# Side-chain choices for a nanobody against a Flavobacterium DUF3037 protein

A helix-borne phenylalanine stands out at this site on the DUF3037 domain-containing protein from Flavobacterium, because it touches the starting nanobody's framework as well as two of its binding loops. Every structure and binding outcome here is computed, not measured.

Target sequence: MESKAVTQERITFREVYIFDMEILQNIFIQNMHEKAEDKMLFGIPFLLCKKDNNINAFASLILNQSNEIEFKIYDDGSLTNENITAFNDYIKKFLKKKRSANFYNAAQLKQSTEHFVHCLSF

Starting nanobody: EVQLVESGGGLVQPGRSLTLSCAASGFTVSDYVMGWYRQAPGKQRELVAAIFFIYTDYIDSVRGRFTISRDNAKNSIYLQMNSLRPEDTALYYCARANGLSLRPDAYAYWGQGTQVTVSS

Structure prediction before any mutation:
Amino acid sequence: MESKAVTQERITFREVYIFDMEILQNIFIQNMHEKAEDKMLFGIPFLLCKKDNNINAFASLILNQSNEIEFKIYDDGSLTNENITAFNDYIKKFLKKKRSANFYNAAQLKQSTEHFVHCLSF
Amino acid sequence: EVQLVESGGGLVQPGRSLTLSCAASGFTVSDYVMGWYRQAPGKQRELVAAIFFIYTDYIDSVRGRFTISRDNAKNSIYLQMNSLRPEDTALYYCARANGLSLRPDAYAYWGQGTQVTVSS
């Protein structure tokens, strides 16, 4: 049962800071299929995932097609499904525990996102 | 015309606190990345703290001691500096960035600076 070694990657999670934004923009661009017409999907980043001291994924607050607040994960393709699941679980726990102005309401999120993405250079 | 006016500097003993203020005119501070930078004699200007929208960030040497904040009604940003050390002695500048870059050469507008001196 334990005959094979289990190799664990070093995966950490933390909140997003201003200094992270250029890296997060690069990850988001990797997730766009051809067109950058949907900058609103960048959303409001709030958590990120690191593997071996590299930022490899982040979570943003977005508005879905029903104008409801949800989160979306963007990653660079280097994380395993297990890593993404762990990040997803961490995000859900974080959202239950924290109520910041970012989660205030959909209209506020829409206005905040419009202002924020206007400052992005992509 | 864009203007940034810093105030609140002074001479204080180590361990004491100061609050720096930066009053902005000609633009709305909440629309831009705003930063506090400092320059000690013979050294390059370095970032101290930045604020944009809901985000803040600090260099490691001041984290936990300094707090950047913004008052949109007064169109101003502040730097609360606690537990001051002699190495915090510098001319402190308020600045507005172009875009999201925090490099000093990416800033178009700077204030005149306010001197903070921490000495025993």
């Amino acid at each position: 049962m334990e005959s094979k070694a289990v190799t664990q990657e070093r995966i950490t999670f933390r909140e997003v800071y201003i200094f992270d934004m250029e890296i997060l923009q690069n990850i988001f661009i990797q997730n766009m299929h051809e067109k950058a017409e949907d900058k609103m999907l960048f959303g409001i980043p709030f958590l990120l995932c690191k593997k071996d001291n590299n930022i490899n994924a982040f979570a943003s607050l977005i508005l879905n097609q029903s104008n409801e607040i949800e989160f979306k994960i963007y990653d660079d393709g280097s994380l395993t499904n297990e890593n993404i699941t762990a990040f997803n679980d961490y995000i859900k726990k974080f959202l239950k525990k924290k109520r910041s102005a970012n989660f205030y309401n959909a209209a506020q999120l829409k206005q905040s996102t419009e202002h924020f993405v206007h400052c992005l250079s992509f | 015309e864009v203007q940034l006016v810093e105030s609140g500097g002074g001479l204080v003993q180590p361990g004491r606190s100061l609050t720096l203020s930066c009053a902005a005119s000609g633009f709305t501070v909440s629309d831009y990345v705003m930063g506090w930078y400092r320059q000690a004699p013979g050294k390059q200007r370095e970032l101290v703290a930045a604020i944009f929208f809901i985000y803040t960030d600090y260099i490691d040497s001041v984290r936990g001691r300094f707090t950047i904040s913004r008052d949109n009604a007064k169109n101003s940003i502040y730097l609360q500096m606690n537990s001051l050390r002699p190495e915090d002695t510098a001319l402190y500048y308020c600045a507005r960035a172009n875009g999201l870059s925090l490099r000093p050469d990416a800033y178009a507008y700077w204030g005149q600076g306010t001197q903070v001196t921490v000495s025993s």

Numbering runs sequentially along each chain and follows no antibody scheme. That phenylalanine is target Phe19, and it meets binder Leu47, Asp57 and Leu102. In the binder's CDR2, Phe52, Phe53 and Tyr55 cover a largely nonpolar surface that includes target Ile18, Met21, Ile44 and Phe116. Asp31 in CDR1 rests on target His115, and Leu100 in CDR3 on target Met21. Each trial is compared with the parent sequence, meaning the best design up to that point.

## Trial 1: Phe53→Tyr

In this model, Phe53→Tyr appears to leave the binder no better or worse at binding. The ring keeps target Ile44 and Ser112, adds Phe116 and forms a hydrogen bond to Ser112. That bond may only repay the cost of taking a hydroxyl out of water. Phe53 stays.

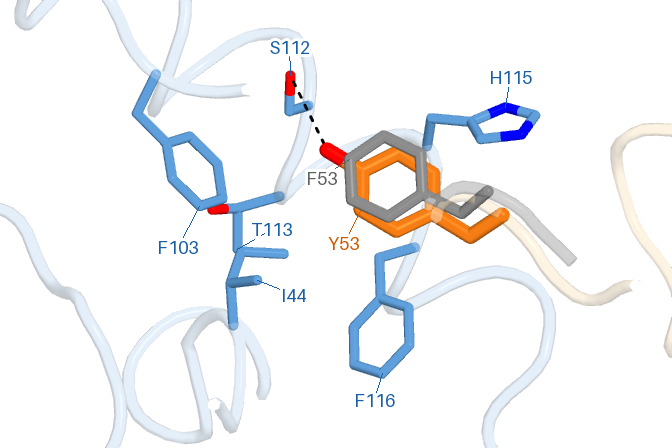
Phe53→Tyr beside target Ile44, Ser112 and Phe116, with the old side chain gray, the new one orange and target residues blue. Throughout, dashed lines are the polar contacts of just the one model drawn; the description keeps to bonds found in a majority of the models.

## Trial 2: Asp31→Gln

Asp31→Gln appears to have little effect on predicted binding. Aspartate lies against target His115, whereas glutamine only grazes His115 and Cys119, and binder Asp57 picks up target Ile18. Removing the charge seems insufficient by itself, so the parent sequence is unchanged.

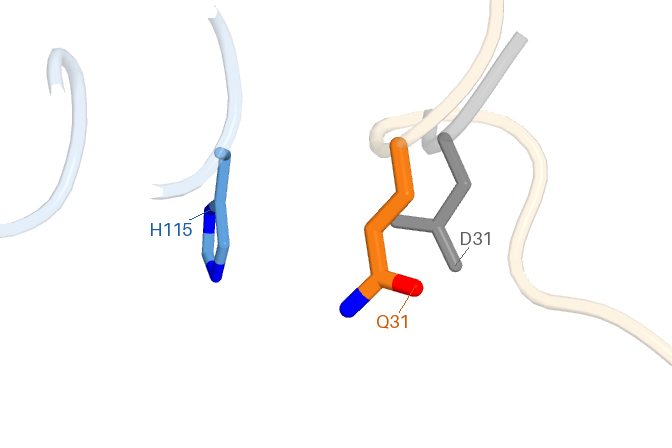
Asp31→Gln next to target His115.

## Trial 3: Asp31→Asn + Ile54→Phe + Leu100→Lys

The Asp31→Asn + Ile54→Phe + Leu100→Lys variant is expected to bind far more strongly than the parent sequence. Asn31 hydrogen-bonds to target His115 and touches Cys119. Phe54 settles against target Ile44, which isoleucine hardly reaches. Lys100 gives up target Met21 for Cys119, Ser121 and a hydrogen bond to the His118 backbone.

Nearby, binder Ala50 gains target Phe19 as binder Leu102 loses it, Phe52 gains target Leu120, and Phe53 trades target Ile44 for His115. A fuller grip around the target's C-terminal helix may explain the gain, though no single substitution can be credited. All three carry forward.

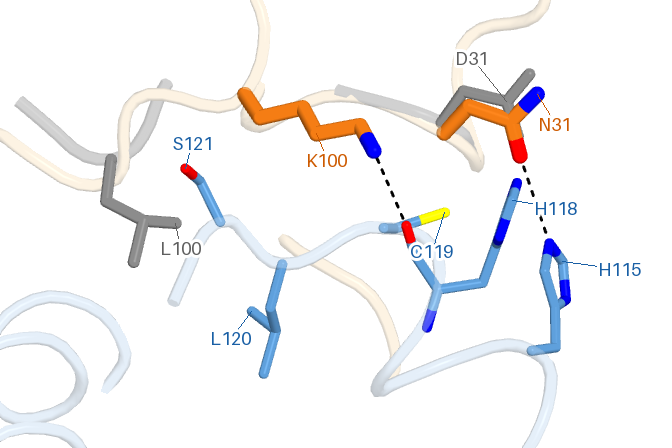
Leu100→Lys and Asp31→Asn near target His115, His118 and Cys119, with the old binder laid onto the new pose.

## Trial 4: Val33→Tyr + Phe53→Ile + Tyr55→Leu

For Val33→Tyr + Phe53→Ile + Tyr55→Leu, the computed consequence for complex formation is a large loss, with no reliable placement of the binder. In the parent sequence, Val33 touches target Ile18, and Phe53 covers target His115, Phe116 and Cys119. Tyr55 sits among target Val16, Ile18, Met21, Pro45 and Phe116, hydrogen-bonding to the Pro45 backbone. Removing two rings while enlarging a small contact residue plausibly spoils the fit.

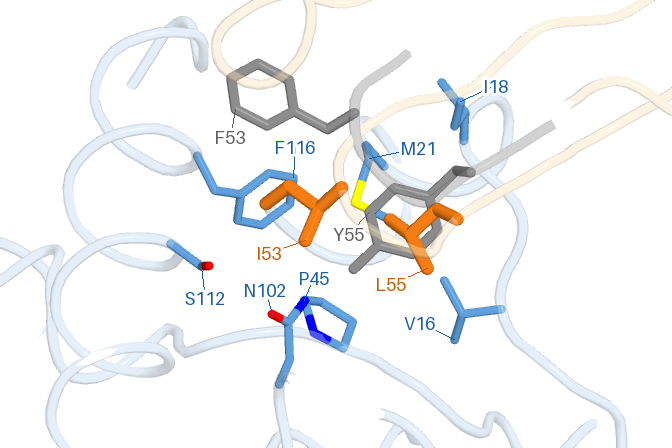
Tyr55→Leu and Phe53→Ile with target Val16, Ile18, Met21, Pro45 and Phe116.

## Trial 5: Phe52→Val + Thr56→Leu + Leu102→Ile

Introducing Phe52→Val + Thr56→Leu + Leu102→Ile sharply decreases predicted affinity. Phe52 spans target Ile18, Phe116, Cys119 and Leu120, but valine reaches only Ile18. The backbone-to-backbone hydrogen bond between Thr56 and target Ile18 disappears with leucine, suggesting that the main chain moves. Position 102 shifts from target Met21 and Leu120 to Ile18 and Phe19, and binder Asn31 loses both its contacts. The blame cannot be divided among the three.

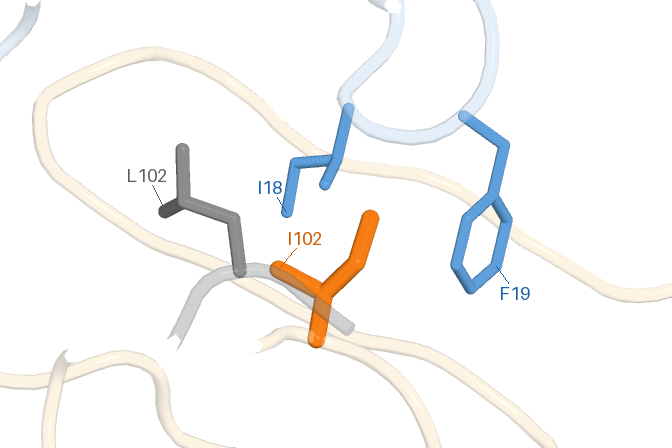
Leu102→Ile beside target Ile18 and Phe19, with the old binder laid onto the new pose.

## Trial 6: Phe52→Met + Phe54→Asp + Asp57→Ile

In this model, Phe52→Met + Phe54→Asp + Asp57→Ile leaves the binder far worse at binding. No dependable complex emerges, so only the old contacts offer clues. The Phe52 ring is gone, and a carboxylate replaces the ring lying on nonpolar target Ile44. Isoleucine also lacks the polar side chain of Asp57, which runs along target Tyr17, Ile18 and Phe19 and hydrogen-bonds to the Phe19 backbone.

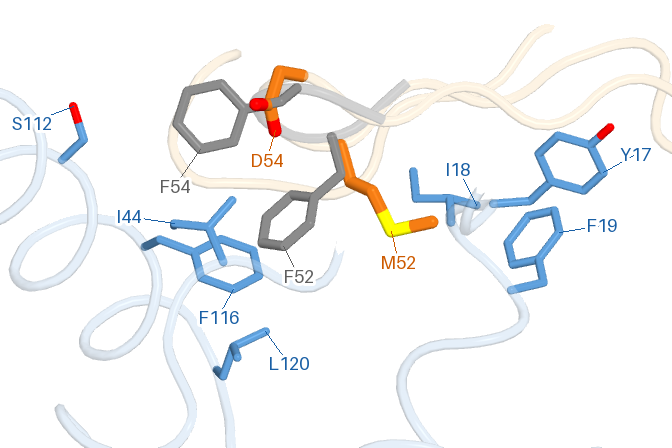
Phe52→Met and Phe54→Asp near target Ile18, Ile44 and Phe116, with the variant laid onto the earlier pose.

## Trial 7: Phe52→Leu + Asp57→Gly + Leu102→Val

Phe52→Leu + Asp57→Gly + Leu102→Val appears to have no real effect on modelled binding. Leu52 keeps target Ile18 and Cys119, Gly57 only skims target Ile18 and Phe19, and Val102 finds no lasting partner. Binder Lys100 loses its hydrogen bond, and both it and Asn31 leave target Cys119. The backbone of binder Ser30 gains a hydrogen bond to target His115, but the contacts do not readily explain a tie after so many losses. The parent sequence stays.

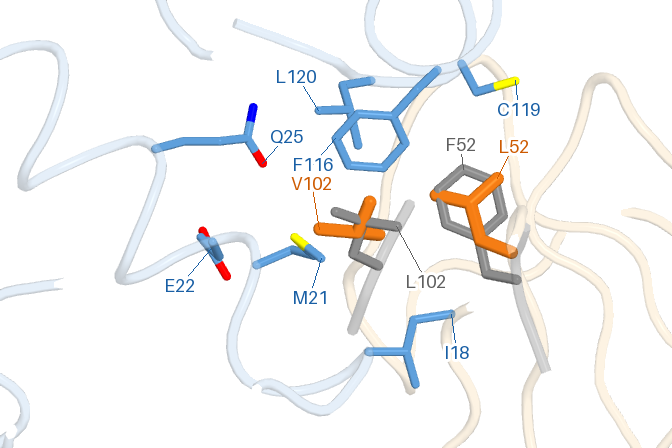
Phe52→Leu and Leu102→Val with target Ile18, Met21, Cys119 and Leu120.

## Trial 8: Phe52→Leu

The Phe52→Leu variant is expected to bind more weakly than the parent sequence. Leucine holds only target Ile18, and binder Asn31 slips off target Cys119. The broader ring is probably better at bridging from target Ile18 to the helix bearing Phe116. Since trial 7 contains the same leucine, its other substitutions apparently compensate in some way.

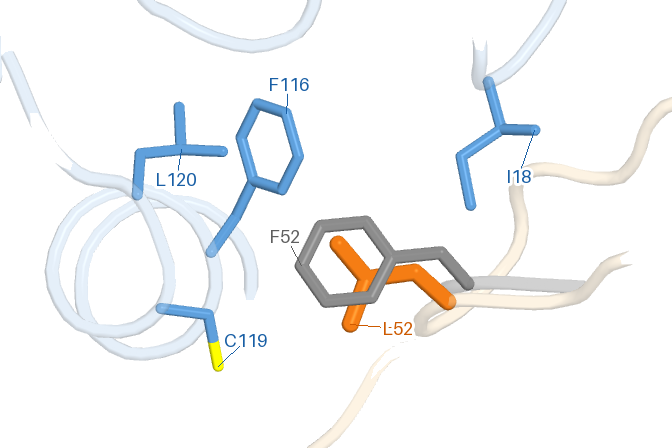
Phe52→Leu among target Ile18, Phe116, Cys119 and Leu120.

## Trial 9: Tyr55→Ile + Asp57→Ile + Leu102→Val

For Tyr55→Ile + Asp57→Ile + Leu102→Val, the predicted result is a large loss of binding, and the binder's position becomes uncertain. Isoleucine side chains cannot reproduce the hydrogen bonds from Tyr55 and Asp57 to the target backbone at Pro45 and Phe19. Trial 7 tolerates Val102 and the removal of Asp57, which casts suspicion on position 55, although a branched residue at 57 could do its own harm.

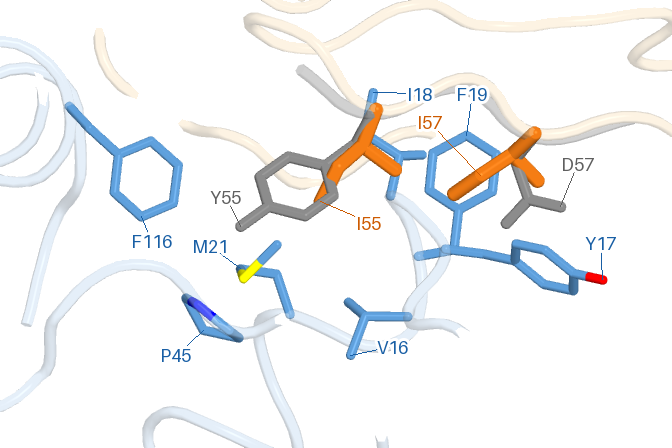
Tyr55→Ile and Asp57→Ile near target Ile18, Phe19 and Pro45, with the variant laid onto the earlier pose.

## Trial 10: Asn31→Ser + Ile51→Tyr + Phe52→Met

Introducing Asn31→Ser + Ile51→Tyr + Phe52→Met greatly decreases computed affinity. The shorter serine makes no hydrogen bond to target His115. Met52 retains target Ile18 and Phe116 but drops Cys119 and Leu120, while binder Lys100 loses its bond to target His118. Position 51 merely brushes target Ile18 with either residue. Together, the substitutions seem to loosen the hold on the target's C-terminal helix.

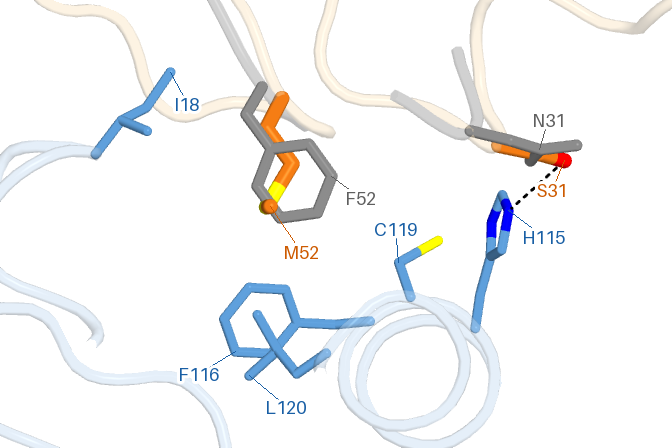
Phe52→Met and Asn31→Ser with target Ile18, His115, Phe116 and Cys119.

## Trial 11: Phe54→Met + Tyr55→Trp + Pro104→Leu

In this model, Phe54→Met + Tyr55→Trp + Pro104→Leu appears to leave the binder worse at binding. Met54 still meets target Ile44. Trp55 keeps all of tyrosine's partners, including the hydrogen bond to target Pro45, and adds Ile44. The visible losses lie elsewhere: Leu104 in CDR3 scarcely reaches target Phe19, where proline sits snugly, Asn31 leaves target Cys119, and Phe52 leaves target Leu120. Either the bulkier indole or a less rigid CDR3 could be responsible.

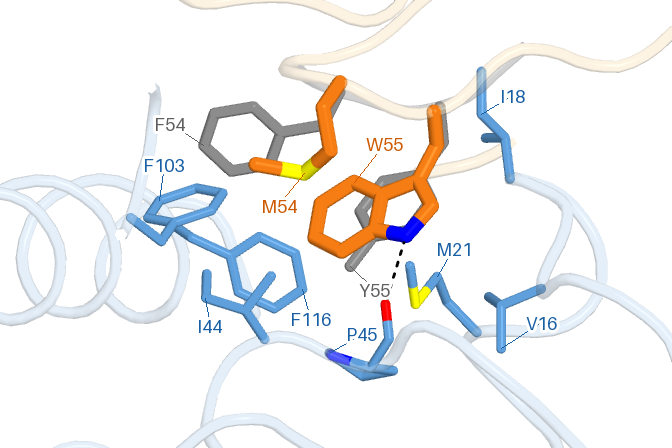
Tyr55→Trp and Phe54→Met with target Val16, Ile44, Pro45 and Phe116.

## Trial 12: Phe53→Trp

Phe53→Trp appears to impair predicted binding severely. The indole keeps target His115 but exchanges Phe116 and Cys119 for target Tyr104 and Ser112. Binder Asn31 and Lys100 both lose their hydrogen bonds. A likely reading is that the larger ring cannot lie where phenylalanine does and disturbs the adjacent loops.

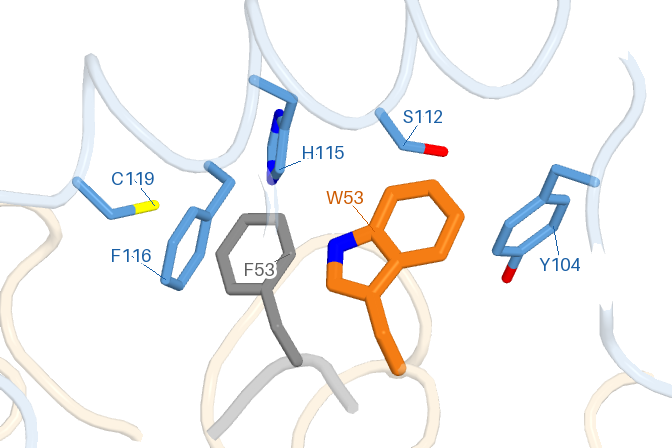
Phe53→Trp beside target Tyr104, Ser112, His115, Phe116 and Cys119.

## Trial 13: Phe53→Leu

The Phe53→Leu variant is predicted to show weaker binding than the parent sequence. Leucine stays on target His115 and Phe116 but misses Cys119, and binder Asn31 loses both target His115 and Cys119. The penalty is smaller than with tryptophan. With tyrosine neutral in the starting design, this position seems best suited to a single six-membered ring.

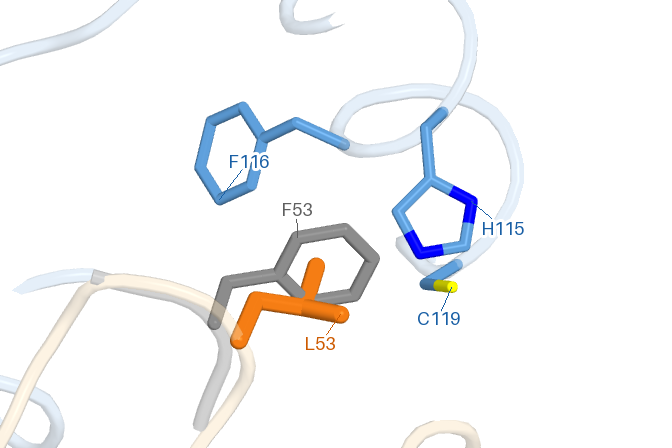
Phe53→Leu against target His115, Phe116 and Cys119.

## Trial 14: Ile51→Asp

For Ile51→Asp, the modelled consequence is a large loss of binding, with no trustworthy bound arrangement. Ile51 makes only glancing contact with target Ile18, so the interface does not explain this. In nanobodies this residue usually points into the domain, and a buried charge could unsettle the base of CDR2.

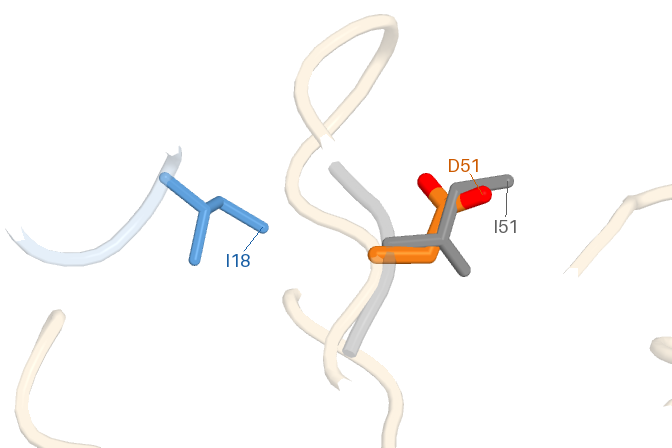
Ile51→Asp near target Ile18, with the variant laid onto the earlier pose.

## Trial 15: Tyr55→Val + Asp57→Met + Leu102→Val

Introducing Tyr55→Val + Asp57→Met + Leu102→Val lowers predicted affinity steeply and leaves the complex poorly defined. Valine is probably too short to fill tyrosine's place among target Val16, Met21 and Pro45, and methionine is a poor substitute for the carboxylate at the target Phe19 backbone. As in trial 9, hydrophobicity alone seems unable to replace shape and hydrogen bonding.

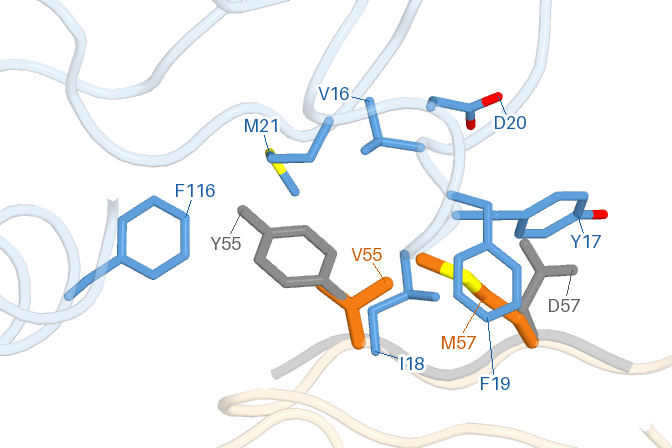
Tyr55→Val and Asp57→Met near target Val16, Ile18, Phe19 and Met21, with the variant laid onto the earlier pose.

## Trial 16: Tyr55→Met + Lys100→Ser + Leu102→Glu

In this model, Tyr55→Met + Lys100→Ser + Leu102→Glu leaves the binder far worse at binding. Met55 keeps target Val16, Met21 and Phe116 but loses Ile18 and Pro45, hydrogen bond included. Neither Ser100 nor Glu102 holds the target consistently. The binder shifts, with Asn31 and Tyr32 leaning on target His115 without the earlier hydrogen bond, and Phe52 reaching target Ile44. Weakening CDR2 and CDR3 together may let it slide.

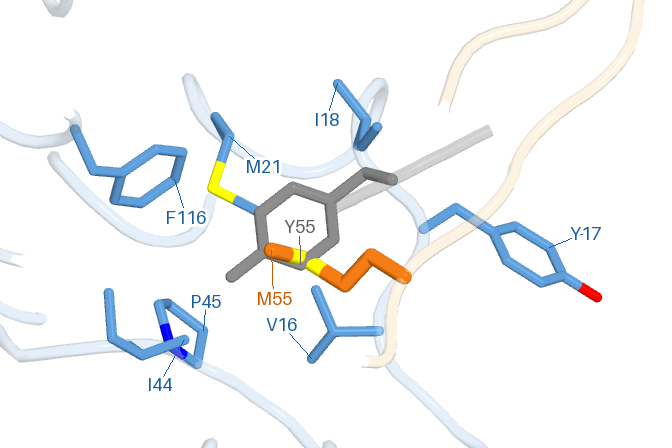
Tyr55→Met among target Val16, Ile18, Met21, Pro45 and Phe116.

## Trial 17: Lys100→Phe

Lys100→Phe appears to improve predicted binding. Lysine reaches target Cys119, Ser121 and the His118 backbone, whereas phenylalanine nestles among target Ile18, Met21, Glu22, Phe116 and Cys119. Binder Leu102 regains target Phe19 as Ala50 leaves it, while Asn31 loses target Cys119 and Phe52 loses target Leu120.

Burying a ring between the two target helices probably outweighs lysine's hydrogen bond. Shape may matter too, since the starting leucine reaches only target Met21. This substitution carries forward.

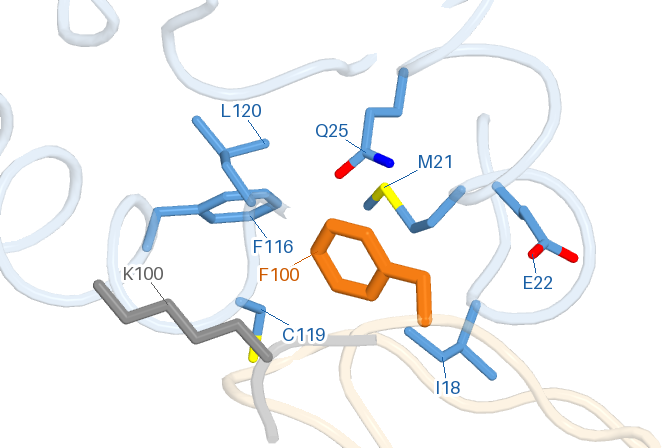
Lys100→Phe with target Ile18, Met21, Glu22, Phe116 and Cys119, with the old binder laid onto the new pose.

## What this target wants from a binder

The best design overall is the start with Asp31→Asn + Ile54→Phe + Leu100→Phe. It is predicted to bind far better than the start, with moderate confidence in the modelled interface.

Final sequence: EVQLVESGGGLVQPGRSLTLSCAASGFTVSNYVMGWYRQAPGKQRELVAAIFFFYTDYIDSVRGRFTISRDNAKNSIYLQMNSLRPEDTALYYCARANGFSLRPDAYAYWGQGTQVTVSS

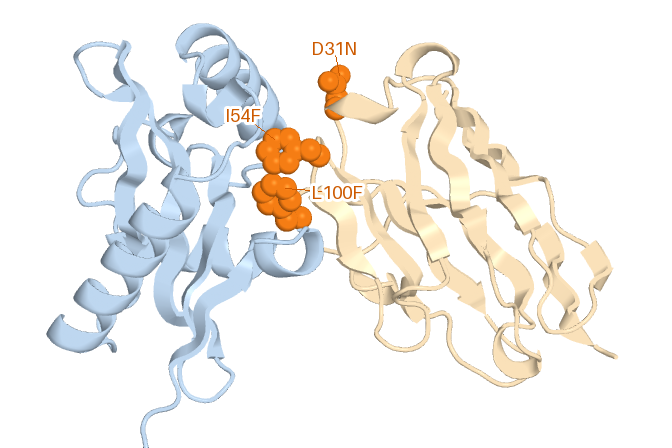
The whole final complex, with the target pale blue, the binder pale orange and the changed side chains Asn31, Phe54 and Phe100 as orange spheres.

The predictions favor aromatic side chains around target Ile18, Met21, Phe116 and Cys119. Single substitutions support phenylalanine at binder positions 52 and 100, bridging the two helices, and a ring of that size at 53, beside target His115. Tyr55 combines broad packing with a hydrogen bond to the target Pro45 backbone. Every variant replacing it fares worse, though none changes it alone.

Around this core, the favored design places Asn31 in a hydrogen bond with target His115 and Phe54 on target Ile44, although neither is tested separately. The Thr56 backbone pairs with target Ile18. Asp57 and Leu102 cover target Phe19 but seem replaceable in at least one combination.

The predictions argue against aliphatic replacements for the rings at 52, 53 and 55, against tryptophan at 53, and against aspartate in place of Ile51, which hardly meets the target but probably supports the loop that does.